# Designing a minibinder for an AIG2-like protein

The target is a gamma-glutamylcyclotransferase AIG2-like domain-containing protein from Cytophagales.

Target sequence: MSESNLFAFYGSLRRGMHNYEHYKTQLEYIETTRISGYALFALEDYPYVVRSNKETDLLVIEIFKIEDQNTREHIHRLELEAGYVFEWIDVEGKKVGIYLFERPTNNSRVESGDWVEFFGVKHR

Starting binder: GLEDEIDFYTRIIKIAARSLEEEGEEEELAEIERLLEEALAVEDLEERRRRLRAISRKFEDNIPDFG

Co-folded model of the target and the binder:
């Protein structure tokens, strides 16, 4: 299996979020886009995404290139330890890694699919 | 549900504790470990979640962001 250095972030690692500023020198921003079939939820200040397979469920993602292996491994370990699962998805013909949650919850749906918009309103 | 949220908060609090330990923050480590132990001893799941959530807020600077 060939690995990709491209990753989609939809939450705290997006530009303008706290963790982005911490990793900024190791993340190369590529683009912002929307993908369908993914539902974004909020557990207080923590985002998670579940595959819904509904075309009306849109998720705003930012794609980053992470060339440093230690950074990729560090993020991977932390995401998995928190209970997220890793998947490769196709975005515009590119192989992109994403961290998802396996099951929905009764918590608040973020209908817009845009965590940065949602989090900014919640904490303003 | 409720049990999934408790599991999530417990996981991220343990991640914060490991970060504190690796940084040598002995006083904060002792406090987060005490609070976690006390919260996990609570039998009522709604109250357990409330306490775990409060811990995560108190130590939010030591919890990585995800997604």
């Amino acid at each position: 299996m060939s690995e990709s250095n491209l990753f989609a972030f939809y939450g705290s690692l997006r530009r303008g979020m706290h963790n982005y500023e911490h990793y900024k020198t190791q993340l190369e921003y590529i683009e912002t886009t929307r993908i369908s079939g993914y539902a974004l939820f909020a557990l207080e200040d923590y985002p998670y995404v579940v595959r819904s397979n509904k075309e009306t469920d849109l998720l705003v993602i930012e794609i980053f290139k992470i060339e440093d292996q230690n950074t990729r491994e560090h993020i991977h370990r932390l995401e998995l330890e928190a209970g997220y699962v890793f998947e490769w998805i196709d975005v515009e013909g590119k192989k992109v890694g994403i961290y998802l949650f396996e099951r929905p919850t009764n918590n608040s749906r973020v209908e817009s699919g845009d965590w940065v918009e949602f989090f900014g309103v919640k904490h303003r | 549900g409720l049990e999934d949220e408790i599991d999530f908060y417990t996981r991220i609090i343990k991640i914060a504790a490991r970060s504190l330990e690796e940084e040598g923050e002995e006083e904060e480590l002792a406090e987060i470990e005490r609070l976690l132990e006390e919260a996990l001893a609570v039998e009522d799941l709604e109250e357990r979640r409330r306490r775990l959530r409060a811990i995560s807020r108190k130590f939010e600077d030591n919890i990585p962001d995800f997604g």

Every structure and binding effect described here is a computed prediction, and nothing has been measured.

## Candidate 1

Q: Briefly, what do tyrosine in place of the binder's Phe8 and glutamine in place of both Arg18 and Arg53 do to binding?

A: They impair predicted binding. Tyr8 keeps the old ring's contacts and adds a hydrogen bond to target Tyr84, but the arginines' salt bridges to target Glu81 and Glu44 disappear. Losing those charge pairs may outweigh the new bond, and the starting design stays.

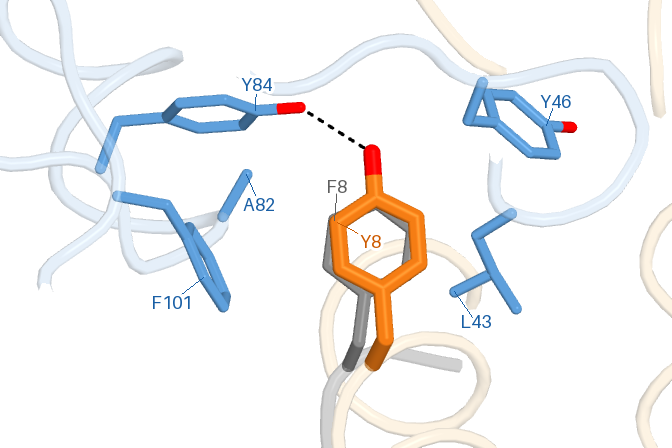
Tyrosine (orange) in place of binder Phe8 (gray), with target residues including Leu43, Tyr46, Tyr84 and Phe101 in blue. These views use one predicted model apiece and draw its polar contacts as dashes; the text goes by what most predictions agree on, which may be fewer bonds.

## Candidate 2

Q: How does serine in place of binder Glu5 affect the thermodynamic favorability of binding?

A: It goes up in the prediction, making this the best design so far. Glu5, in the first helix, rests against target Leu43, which serine only grazes. Removing a negative charge near target Glu44 may help, though neighboring contacts also rearrange: binder Tyr9 trades target Leu43 for Glu44 and Tyr46.

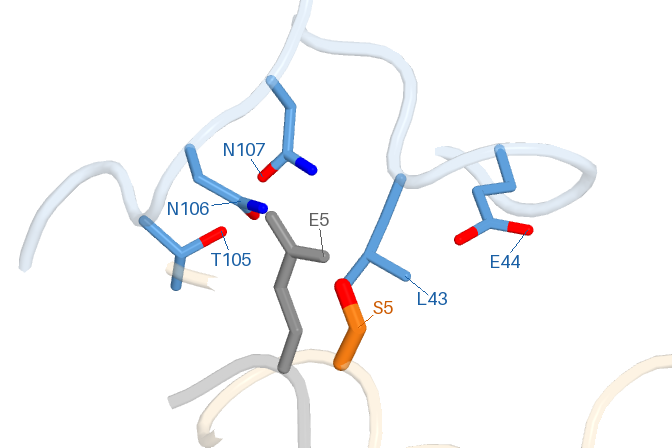
Serine in place of binder Glu5, near target Leu43, Glu44 and Asn106.

## Candidate 3

Q: Are arginine in place of binder Tyr9 and isoleucine in place of Asp65 expected to increase affinity?

A: No; a large decrease is expected. Arg9 forms salt bridges with target Glu44 and Asp45, but binder Arg57 loses its own to Asp45. In the binder's tail, nonpolar Ile65 cannot reproduce aspartate's hydrogen bonds to the backbone of target Leu13 and Arg14. Either replacement could be responsible.

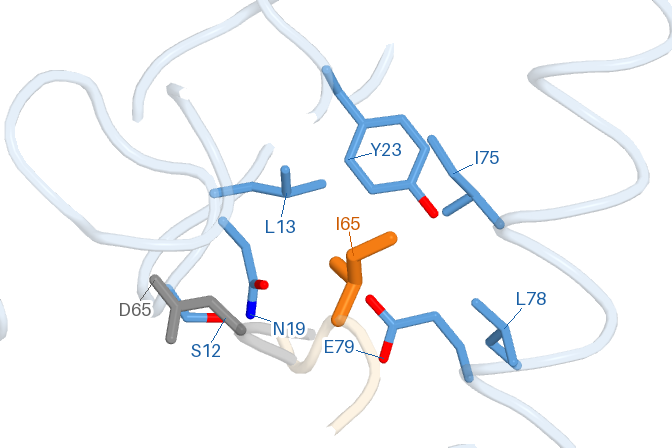
Isoleucine in place of binder Asp65, near target Leu13, Asn19 and Tyr23.

## Candidate 4

Q: Which direction does binding move with histidine in place of binder Gly1?

A: Sharply downward, as modelled. The terminal glycine skims target Asn106, while histidine finds no stable partner. Binder Asp4 and Tyr9 also lose touch with target Thr105 and Tyr46, respectively, though these changes hardly explain so large a drop.

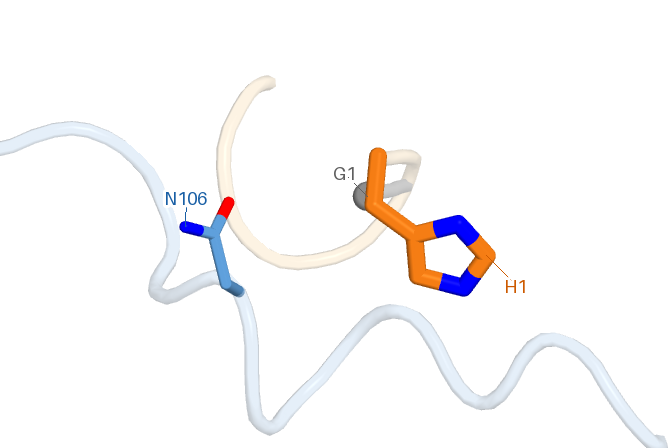
Histidine in place of binder Gly1, with target Asn106.

## Candidate 5

Q: In short, what does glutamate in place of binder Asp61 do to binding?

A: It impairs computed binding. This loop aspartate lightly brushes the target from Arg15 to His18, whereas the longer glutamate brushes only His18. The charge is unchanged, and such faint contacts offer no clear explanation.

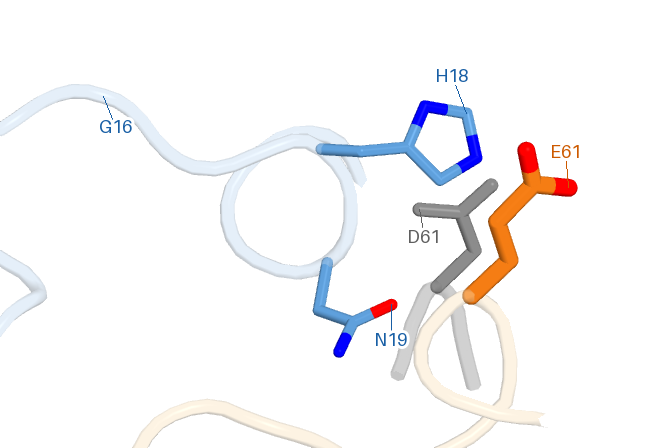
Glutamate in place of binder Asp61, near target Gly16, His18 and Asn19.

## Candidate 6

Q: How does the favorability of binding respond to leucine in place of binder Tyr9 and lysine in place of both Glu25 and Arg48?

A: It is predicted to rise, and all three replacements carry forward. Leu9 stays against target Glu44 but gives up tyrosine's hydrogen bond to it and the contact with target Tyr46. Lys25, in a loop, grazes target His18, and position 48 stays off the interface. Binder Arg11 shifts its hydrogen bond from the backbone of target Ala82 to that of Glu81. Nothing here clearly accounts for the gain.

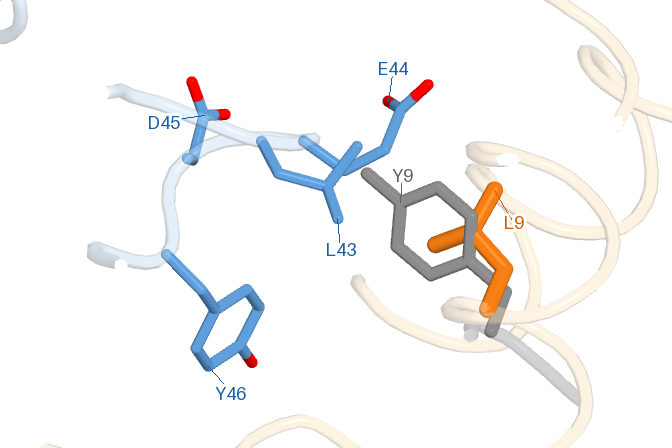
Leucine in place of binder Tyr9, beside target Leu43, Glu44, Asp45 and Tyr46.

## Candidate 7

Q: Is histidine in place of binder Asp4 expected to increase affinity?

A: No; a decrease is expected. The ring keeps aspartate's contact with target Thr105 and also reaches Leu43 and Phe101, but binder Gly1 loses a backbone hydrogen bond with Thr105. The added bulk may unsettle the start of the helix.

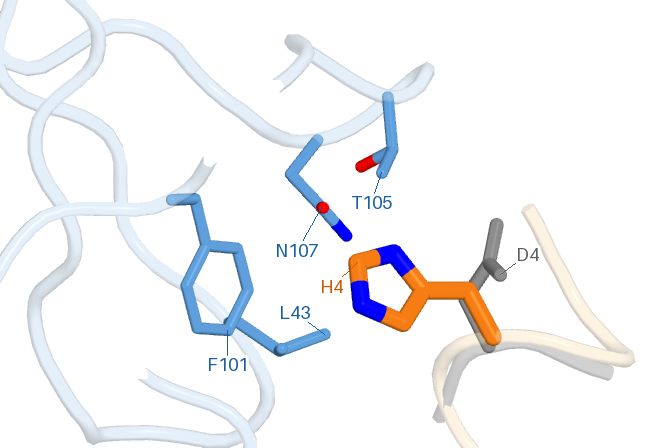
Histidine in place of binder Asp4, near target Leu43, Phe101 and Thr105.

## Candidate 8

Q: Which way does binding move with glutamine in place of binder Arg11?

A: Downward, in the prediction. From the first helix, arginine donates a hydrogen bond to the backbone of target Glu81 and lies against Ala82. Glutamine merely rests against Glu81, suggesting that arginine's reach or charge matters here.

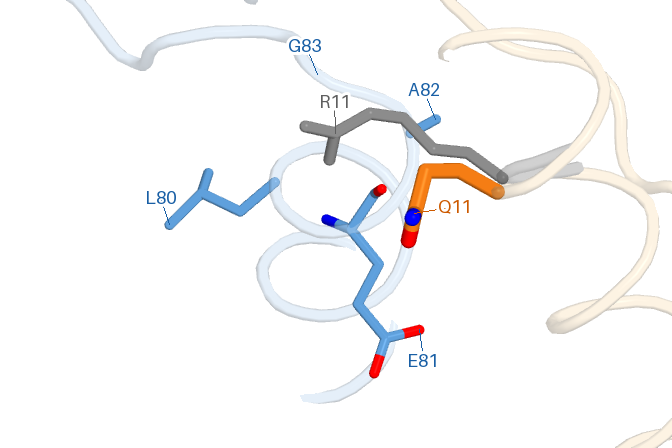
Glutamine in place of binder Arg11, beside target Glu81 and Ala82.

## Candidate 9

Q: Briefly, what do asparagine in place of binder Leu2 and aspartate in place of Ser19 do to binding?

A: They improve predicted binding, and both join the best design so far. Ser19, in the first helix, hydrogen-bonds to target Asn19. Aspartate instead nestles against target Met17 and hydrogen-bonds to both the backbone and side chain of His18. Position 2 has no steady contact either way, so Asp19 seems the likelier contributor, although it is not tested alone.

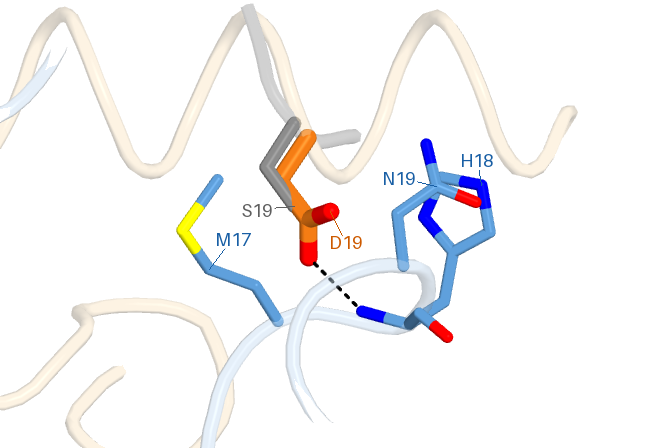
Aspartate in place of binder Ser19, beside target Met17, His18 and Asn19.

## Candidate 10

Q: How is the favorability of binding affected by histidine in place of binder Arg18, aspartate in place of Glu23 and glutamate in place of Ile63?

A: It is predicted to fall steeply, and no reliable bound arrangement emerges. Beforehand, Arg18 pairs with target Glu81, Glu23 meets target His18, and Ile63 lies against target Tyr46. Losing a salt bridge and putting charge into a hydrophobic contact could both hurt, but the new contacts are unknown.

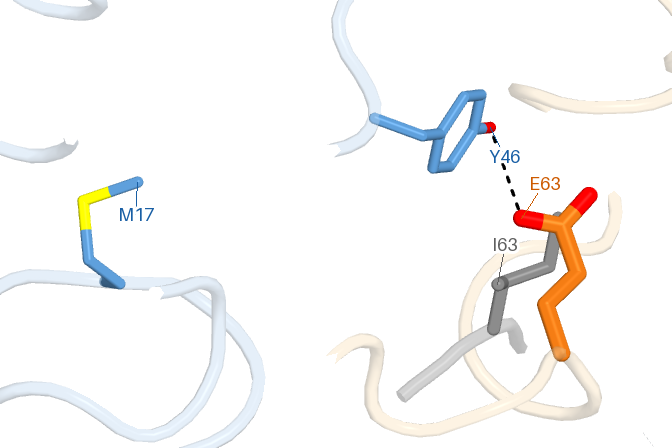
Glutamate in place of binder Ile63, with target Met17 and Tyr46.

## Candidate 11

Q: Should we expect higher affinity with tyrosine in place of both binder Gly1 and Asn62, plus glutamine in place of Glu23?

A: No; a large decrease is expected. Tyr1 settles against target Asn106, but position 23 loses target His18 and position 62 its faint contact with target Met17. As with histidine earlier, a ring at position 1 may be unwelcome, though the other replacements cloud that inference.

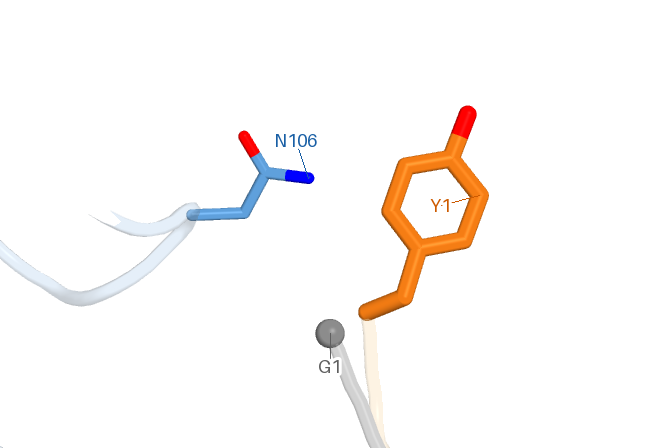
Tyrosine in place of binder Gly1, beside target Asn106.

## Candidate 12

Q: Where does binding go with aspartate in place of binder Glu60, serine in place of Pro64 and methionine in place of Phe66?

A: Far downward, as computed. Ser64 keeps target Leu78 but loses Met17 and Tyr20, and Asp60 makes only glancing contacts. Met66 still meets target Tyr46, Ala82 and Tyr84, losing Glu79 while its backbone bonds to Ser12. The tail may need proline's rigidity, phenylalanine's flat ring, or both.

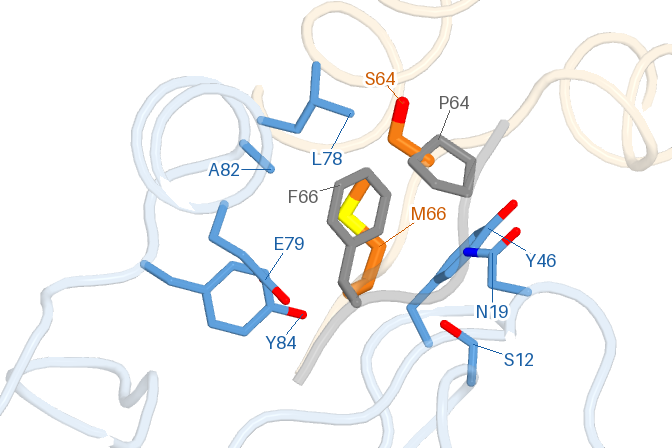
Methionine in place of binder Phe66 and serine in place of Pro64, near target Tyr46, Leu78 and Tyr84.

## Candidate 13

Q: In brief, what do proline in place of binder Asp19, lysine in place of Arg57 and glutamine in place of Asp65 do to binding?

A: They greatly impair predicted binding. Pro19 loses target Met17 and His18 and may distort its helix. Gln65 gives up aspartate's links to target Arg14 and Lys24. Lys57 preserves the salt bridge to target Asp45, making it the least likely cause.

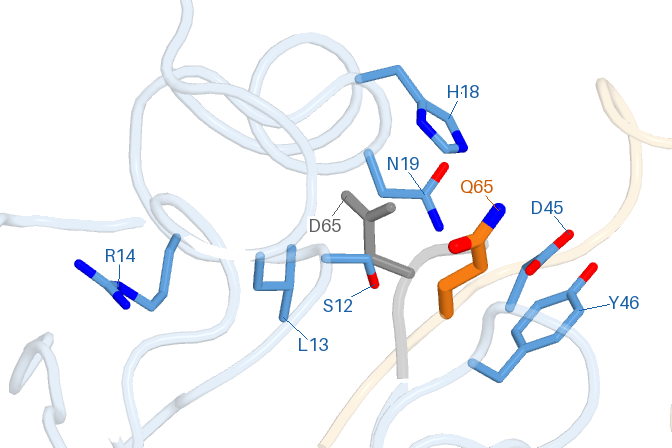
Glutamine in place of binder Asp65, near target Ser12, Asn19 and Tyr46.

## Candidate 14

Q: What happens to the favorability of binding with isoleucine in place of binder Arg11 and glutamate in place of Asp65?

A: It drops sharply in the prediction. Isoleucine's side chain cannot hydrogen-bond to the backbone of target Glu81. Glu65 keeps its charge yet loses the bonds to target Arg14 and Lys24, perhaps because it is too long for this loop. The two effects cannot be separated.

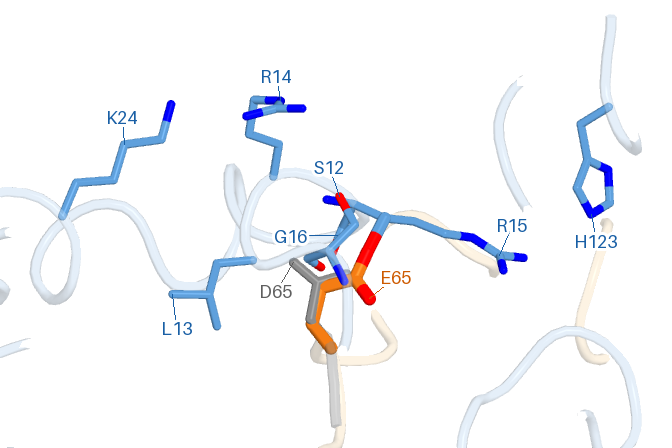
Glutamate in place of binder Asp65, near target Ser12, Leu13, Arg14 and Lys24.

## Candidate 15

Q: Is asparagine in place of binder Ser5 expected to increase affinity?

A: No; essentially no change is expected, so serine stays. Both small, neutral side chains hydrogen-bond to target Glu44, and asparagine's extra contact with target Leu43 brings no evident benefit.

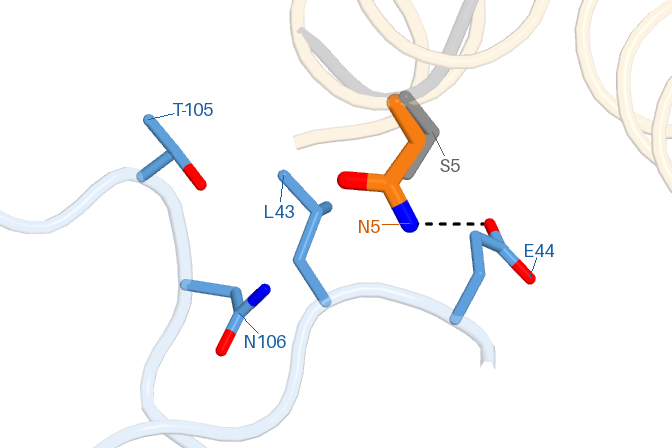
Asparagine in place of binder Ser5, beside target Leu43 and Glu44.

## Candidate 16

Q: Which direction does binding move with serine in place of binder Asp65?

A: Predicted binding stays about flat, and aspartate is retained. Serine loses the salt bridges to target Arg14 and Lys24 but hydrogen-bonds to the backbone of Ser12 and Arg14. A short polar side chain that engages this backbone may therefore matter more than charge.

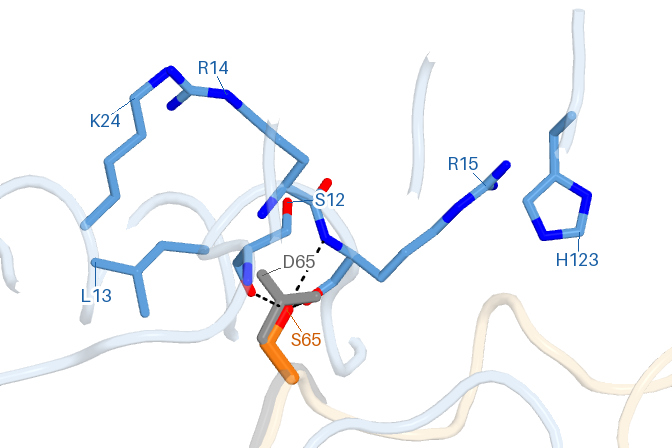
Serine in place of binder Asp65, near target Ser12, Leu13 and Arg14.

## Candidate 17

Q: Briefly, what do histidine in place of binder Arg53 and methionine in place of Gly67 do to binding?

A: They impair modelled binding. In the third helix, His53 still contacts target Glu44 and Asp45 but without salt bridges, and binder Arg57 loses its bridge too. The terminal Met67 adds contacts with target Tyr10, Tyr46, Pro47 and Tyr84 while losing a hydrogen bond to Glu79. The extra packing apparently fails to compensate.

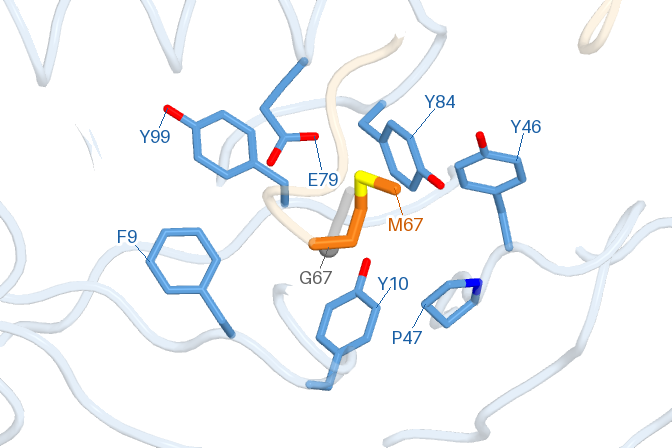
Methionine in place of binder Gly67, among target Tyr10, Tyr46, Pro47 and Tyr84.

## Candidate 18

Q: How is the favorability of binding affected by serine in place of binder Asp4, tyrosine in place of Asp61 and glutamine in place of Gly67?

A: It is predicted to fall a long way. Ser4 gains a hydrogen bond to target Thr105 and Gln67 keeps glycine's backbone bonds, but Tyr61 loses a backbone bond with target Met17. The binder also shifts on the target, possibly to accommodate the larger side chains.

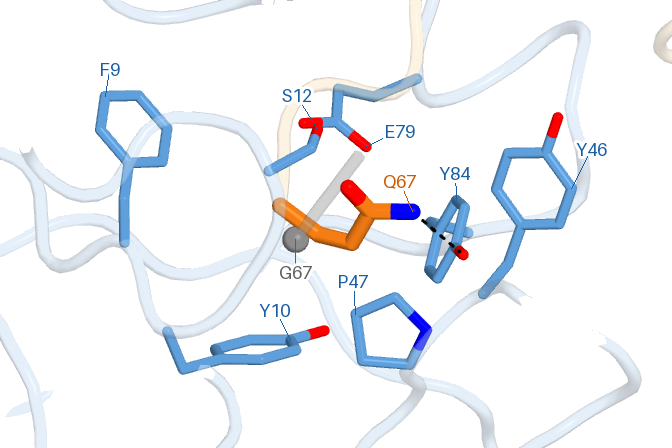
Glutamine in place of binder Gly67, among target Tyr10, Pro47, Glu79 and Tyr84.

## What this target wants from a binder

The best design overall is candidate 9, predicted to bind far better than the start. It carries Asn2, Ser5, Leu9, Asp19, Lys25 and Lys48.

Final binder: GNEDSIDFLTRIIKIAARDLEEEGKEEELAEIERLLEEALAVEDLEEKRRRLRAISRKFEDNIPDFG

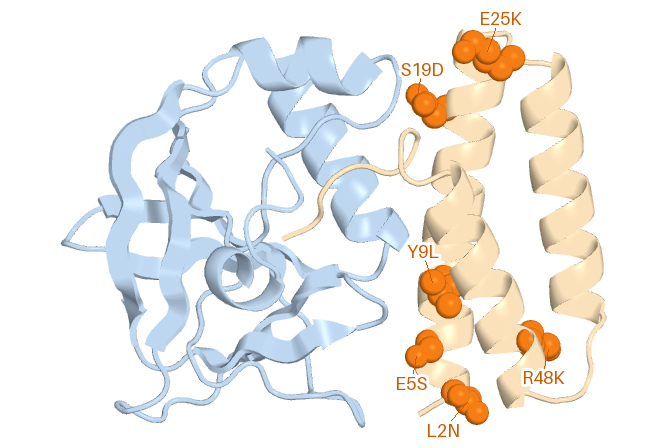
The final complex, with the target pale blue, the binder pale orange and side chains that differ from the start as orange spheres.

Along the binder's first helix, the predictions favor a small, neutral, polar residue at position 5, the only site where a lone replacement brings a gain. Phe8, Ile12 and Ile15 supply a hydrophobic face for target Leu43, Tyr46, Leu78 and Tyr84. Binder Arg11 and Arg18 engage target Glu81, while Asp19 appears well suited to target His18. On the third helix, arginines at 49, 53 and 57 complement the acidic target pair Glu44 and Asp45.

In the tail, the favored designs keep Asp61, hydrophobic Ile63, Pro64 and Phe66, and a short hydrogen-bonding residue, aspartate or serine, at 65. They end in Gly67, whose backbone bonds to target Tyr10, Gly11 and Glu79.

The predictions disfavor histidine at 1 or 4, glutamine at 11 and glutamate at 61. With less certainty, because those replacements come in groups, they also argue against removing Arg18 or Arg53, putting proline at 19, or placing longer or bulkier side chains at 65 or 67.